# Mutating a minibinder against a Deinococcus uracil-DNA glycosylase superfamily protein

Our target is a uracil-DNA glycosylase superfamily protein from Deinococcus.

Here is its sequence: MLQDLVAEGVQVLFVGFNPSPRSVQQGHHYAGRGNQFWRLLAASGLTPRLLRPEEDHLLPRWNLGSTNLVARPTVSAAELSRSELRAGVPHLRRLVARYQVPLVAYTGKGVYLAATGKQQAHWGAQEDSLIGGVTDFVLPSPSGLARLPFAEKLGYYRALAELAQQPG

And here is the minibinder we start from: MKPPSEMTPEEKAAELDRLAKENIERAAAINKRAMARIAEVKRRNGGSSGESPEEREIRAERKRLADELRREYERAEAPYE

Modelled complex:
Amino acid sequence: MLQDLVAEGVQVLFVGFNPSPRSVQQGHHYAGRGNQFWRLLAASGLTPRLLRPEEDHLLPRWNLGSTNLVARPTVSAAELSRSELRAGVPHLRRLVARYQVPLVAYTGKGVYLAATGKQQAHWGAQEDSLIGGVTDFVLPSPSGLARLPFAEKLGYYRALAELAQQPG
Amino acid sequence: MKPPSEMTPEEKAAELDRLAKENIERAAAINKRAMARIAEVKRRNGGSSGESPEEREIRAERKRLADELRREYERAEAPYE
């Protein structure tokens, strides 16, 4: 089981579908082969340098956290039912309440759609809030298999970084 | 409502979710009020971009209220863990 990375002071909580088998095996977030998460964090300025997955425990130093809708690993998120994904929302809500998280960043449009039950969404900050009182932000998937070019993904990670610096 | 010791896992999960929703709604109300007060102060100051002493005081009160709410939530959640 992969531990959530959340601490008091978290400004941005990243939410994925579930961990890859490699991430669970290594005990670190976003450790899947070809995953661009850490590069996107560094290039956007969300972290001051490129972190390795083994350094994921350092995320709270920069007011960042990480969780998933589903704790169990799968090779593909397609193995997860809509019902199982929706069942992860209460846990996310408890993290937000406990740590008073102001920004929830979904690491894929599919993650956001699964959590909310919506049929469509745009990239970036959303007009409404799944959890009420917090900002929902939709990021492109950091998976290397996602078709969006790195530069386009980076644009949204930079927009998140800018939003996270605004006074709350 | 029955005590947590008499609840099924499903009942505990539902109650924990309700507590979290309520807590978040209250936190949102605290934040909304603070932001409205800050906006009013800025209008009175001609739209100044700098943070005034009054704005700092509003933000400090928001933080005190938010911290108290967080502790209240932790106490409310404890019996279910």

However plausible they look, all the structures and binding effects here are computed, not measured.

## Around the target's arginines

Our first mutant is E74D, on the binder's second helix. Following this mutation, the binder is predicted to bind more weakly. E74 has no steady partner, and the shorter aspartate only grazes the target's R98. The charge is the same, and the contacts don't really explain the drop. The starting sequence remains our working design.

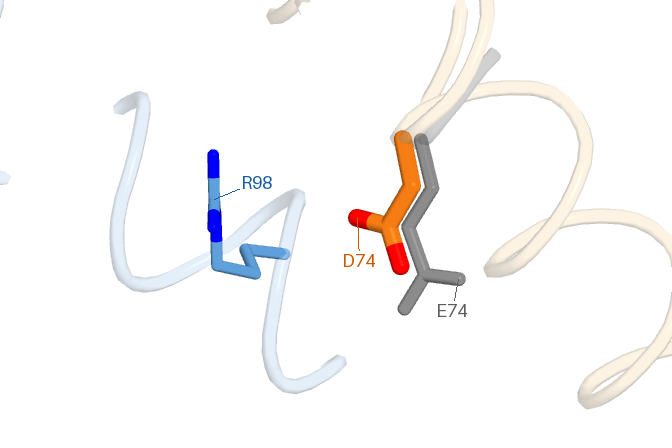
E74D beside target R98, with the old side chain in gray, the new one in orange and the target in blue. Throughout, dashed lines are the polar contacts of just the one model drawn; only those that persist from model to model count as bonds in the text.

Now take D17N, on the first helix. The prediction is a large step back from the working design. D17 lies against the target's P90 and R93 and forms a salt bridge with that arginine. Asparagine keeps roughly the shape but drops the charge, and the binder can no longer be placed with confidence. That suggests this arrangement depends on the charge pair.

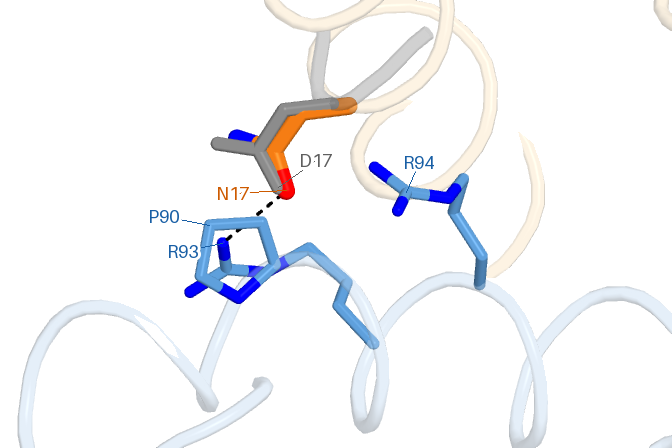
D17N with target P90, R93 and R94.

Next comes A20S+E77A, and predicted affinity goes sharply down. The binder's A20 nestles against target R93 and R94, while its E77 forms salt bridges with R94 and R98. The mutant has no reliable binding mode. We may be paying for a partly buried hydroxyl, for the missing acid, or for both.

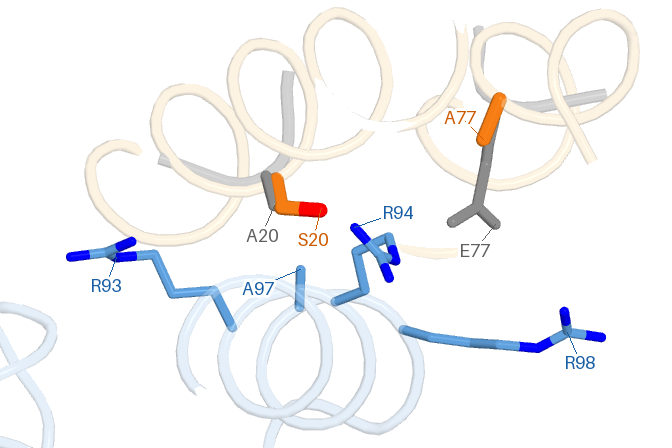
A20S+E77A with target R93, R94, A97 and R98.

With Y73F, on the second helix, modelled binding appears diminished. Either ring rests on the target's A97 and R98, but the hydrogen bond from the binder's A66 backbone to target Q100 disappears. Perhaps the tyrosine hydroxyl helps seat the helix, though we can't see how.

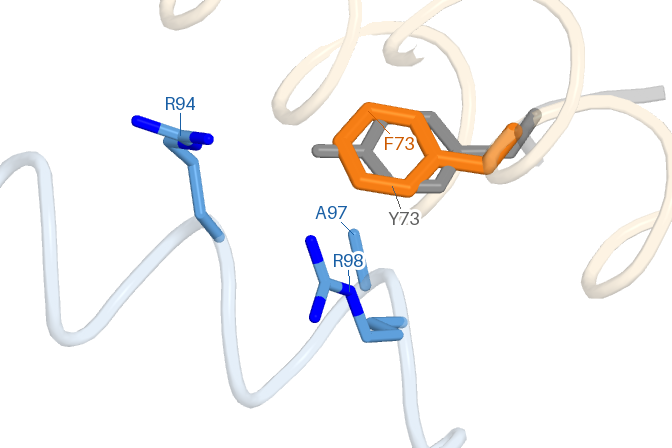
Y73F with target R94, A97 and R98.

What about A20P+E77M? This binder is expected to bind far more weakly, and no convincing complex emerges. Proline tends to disrupt a helix, here just where A20 meets target R93 and R94. Methionine, being neutral, cannot replace the salt bridges of E77. Either could be responsible.

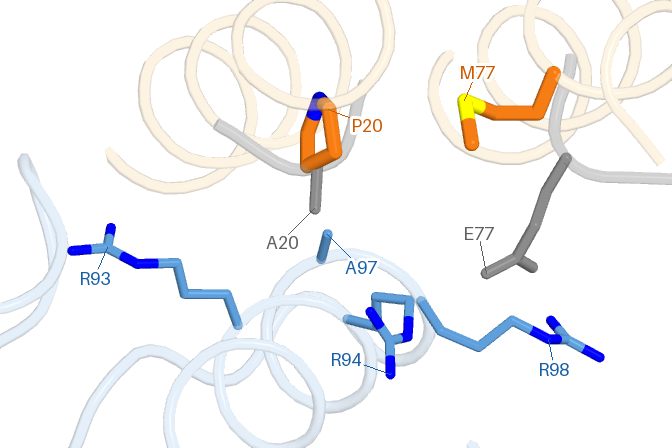
A20P+E77M with target R93, R94, A97 and R98.

## The hydrophobic patch and the Q100 loop

For I24M, on the first helix, we get a large predicted regression. I24 sits on the target's V96, A97 and I131, alongside R93. Methionine is also hydrophobic, yet the binder's placement becomes uncertain. I infer that shape matters here, with a compact, branched side chain fitting better than a long, flexible one.

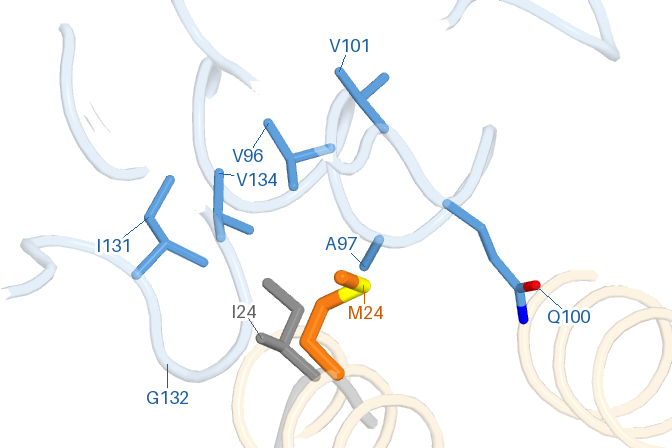
I24M among target V96, A97, I131 and V134.

Over on the second helix, we try L69Y, and predicted affinity falls a long way. Both leucine and tyrosine only brush target Q100, but the whole binder shifts. Its N23 gains hydrogen bonds to target Q100 and the A97 backbone, and its I24 reaches G133. Meanwhile, its L16 and A20 leave target R94, and its D17 leaves P90. Apparently the new contacts don't make up for the old seating.

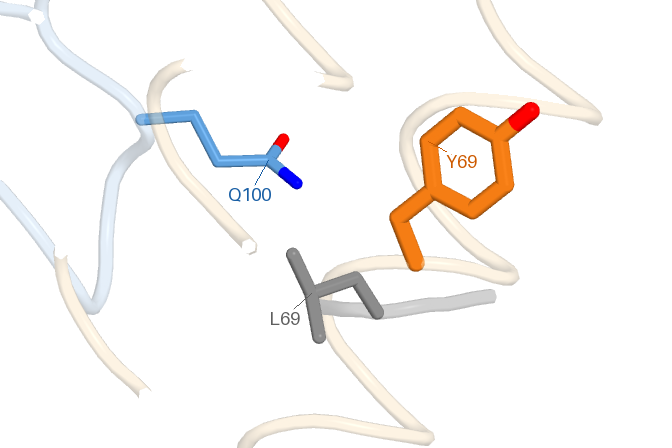
L69Y beside target Q100.

In the presence of L69M+E81K, computed binding appears weaker. Methionine skims target Q100 just as leucine does, and the binder's M35 picks up target G168. At the binder's tail, a glutamate that hardly reaches target R98 becomes a lysine close to it. Repulsion is a reasonable guess, but we can't separate the two mutations.

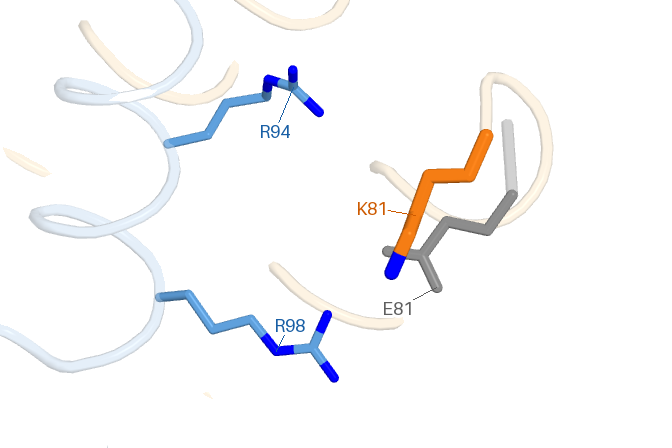
E81K with target R94 and R98.

Following R70V, the binder is predicted to hold the target much more weakly. R70, on the second helix, forms a salt bridge with the target's E8. Valine has neither the reach nor the charge for that, which may be why the mutant finds no dependable position.

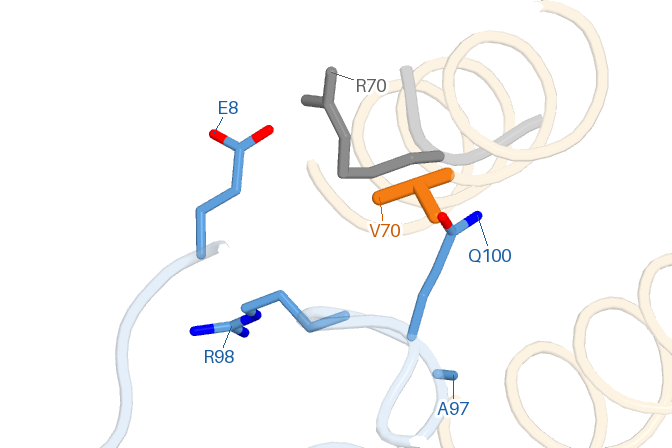
R70V, laid onto the working design's pose, with target E8, A97, R98 and Q100.

## Along the target helix around A97

Our next mutant, N23Y+E77A, comes out far behind the working design in the prediction. The binder's N23 normally leans on target A97, and its E77 pairs with R94 and R98; now there is no trustworthy complex. The ring may crowd A97. Every mutant lacking E77 so far fares badly, but each also carries another mutation.

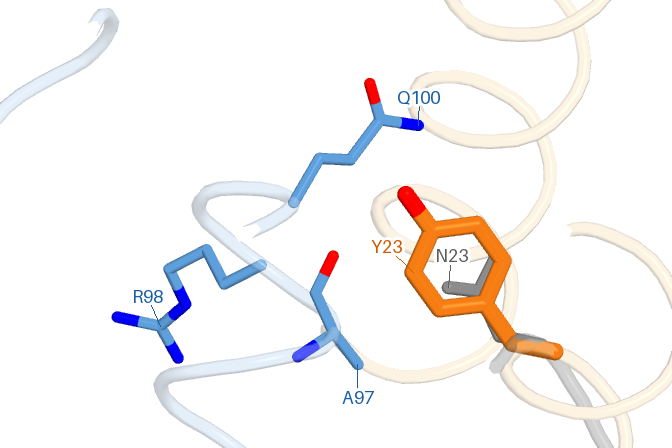
N23Y, overlaid on the working design's pose, with target A97, R98 and Q100.

For R62Q+L69S, both on the second helix, predicted affinity drops steeply. R62 has no lasting target contact and L69 scarcely meets target Q100, yet the binding mode becomes uncertain. The contacts don't account for this.

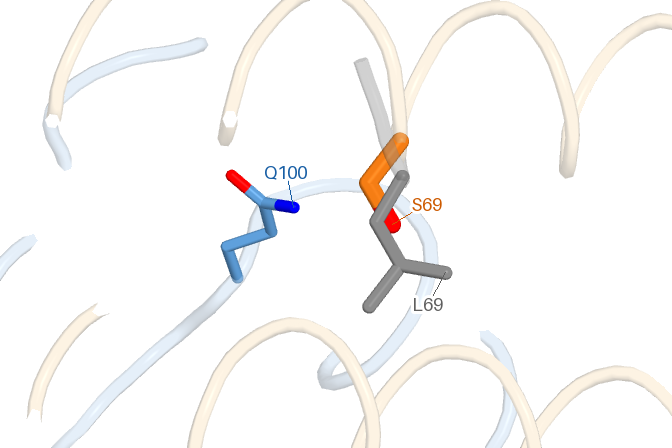
L69S beside target Q100.

With A20Y, modelled binding appears greatly diminished. We are swapping a methyl group tucked against target R93 and R94 for a bulky ring, and the binder no longer settles clearly anywhere. There is probably little room here, which would also fit the serine and proline mutants.

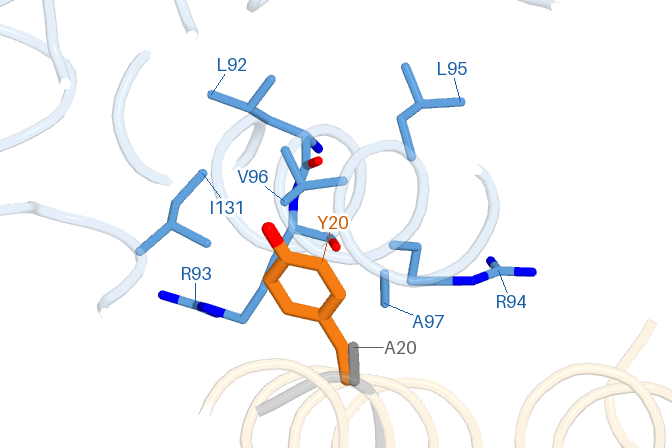
A20Y, superimposed on the working design's pose, with target R93, R94, A97 and I131.

Following A66H+Y73Q, we expect far weaker binding. The binder's A66 backbone bonds to target Q100, and its Y73 covers A97 and R98; the mutant cannot be placed reliably. Histidine may crowd the approach to Q100, or glutamine may be a poor substitute for the ring's broad surface. Our working design is still the starting one.

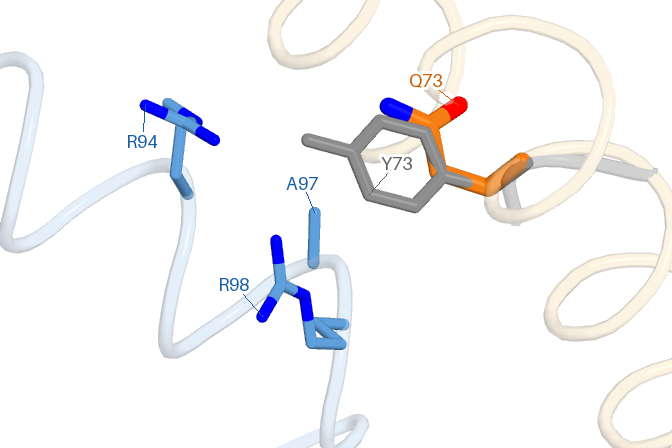
Y73Q, laid onto the working design's pose, with target R94, A97 and R98.

Now N23T, on the first helix: a predicted improvement on the working design. Threonine rests on target A97 as asparagine does, and on the other helix the binder's E74 gains a salt bridge with target R98. Threonine's methyl group may suit the small, nonpolar alanine and subtly adjust the fit. We carry N23T forward.

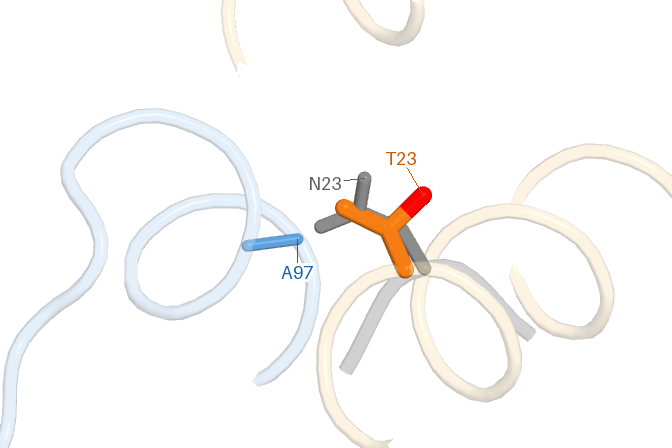
N23T beside target A97.

## The loop at G132 and G133

On that background we add K21Q+I24T, and predicted affinity goes up. K21 holds a positive charge against the target's R93. Glutamine instead hydrogen-bonds to R93 and to the backbone of G132. T24, branched like isoleucine, keeps target V96, A97 and I131, gives up R93, and adds V134 and a hydrogen bond to the G132 backbone.

Nearby, the binder's E25 meets target G132 and its A27 meets Q100, while its D17 loses P90 and R93, salt bridge included. Relieved repulsion and new hydrogen bonds plausibly outweigh that loss, though neither mutation can take the credit alone. Both join the working design.

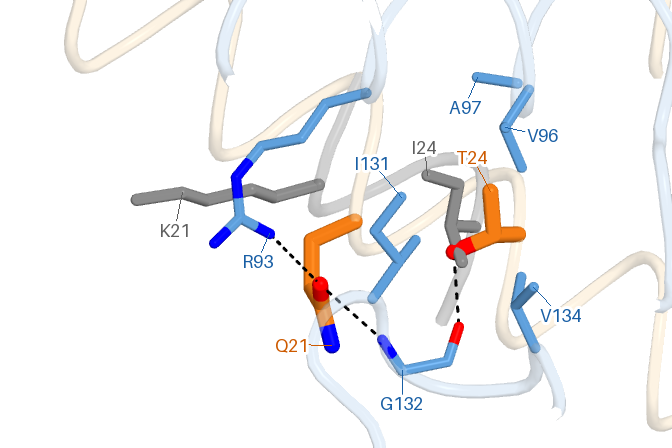
K21Q+I24T with target R93, V96, A97, I131, G132 and V134.

In the presence of N31R, farther along the first helix, computed binding appears enhanced. N31 has no steady partner. Arginine reaches out to hydrogen-bond with the backbones of target Q100 and G133, and lies against P102 and G168. Its length and its hydrogen-bond donors probably suit the exposed carbonyls of these loops. The binder's T24 lets go of target A97, V134 and its bond to G132, but we keep N31R.

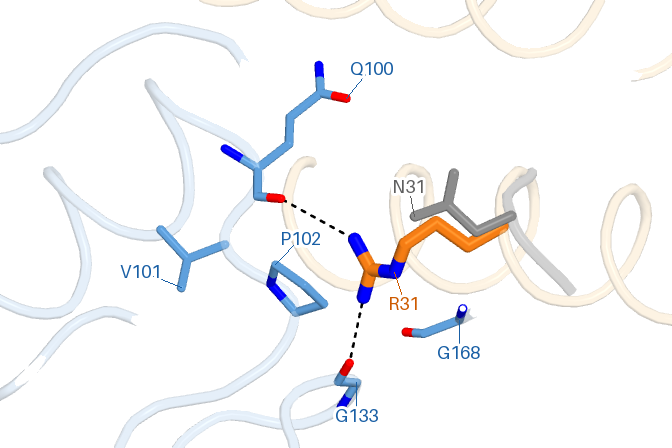
N31R with target Q100, P102, G133 and G168.

## The whole interface

So our best design is K21Q+N23T+I24T+N31R. It is predicted to bind far better than the start, with a confidently modelled interface.

Here is its sequence: MKPPSEMTPEEKAAELDRLAQETTERAAAIRKRAMARIAEVKRRNGGSSGESPEEREIRAERKRLADELRREYERAEAPYE

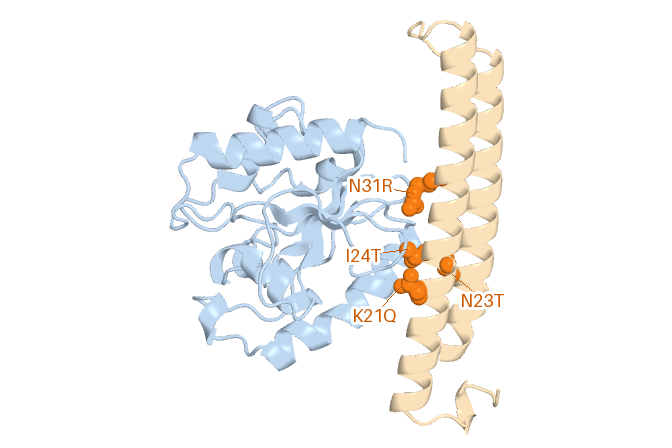
The final complex, with the target in pale blue, the binder in pale orange and the side chains of K21Q+N23T+I24T+N31R as orange spheres.

What, then, do the predictions favor? On the binder's first helix, they favor a small alanine at 20 and a neutral hydrogen-bonding residue at 21, both facing target R93. They favor compact, branched side chains at 23 and 24, over target A97, V96 and I131, and a long donor at 31 to reach the loop backbones. The binder's A27, A28 and M35 fill out that surface.

On the second helix, they favor tyrosine at 73, glutamates at 74 and 77 facing target R98, and a backbone at 66 close enough to bond with target Q100.

They discourage bulk at 20, methionine at 24 and, more tentatively, positive charges beside the target's arginines. Be cautious, too, about replacing the binder's D17, L69 or R70. None is a main contact in the final complex, yet every mutant that changes one in the starting design is predicted to bind more weakly.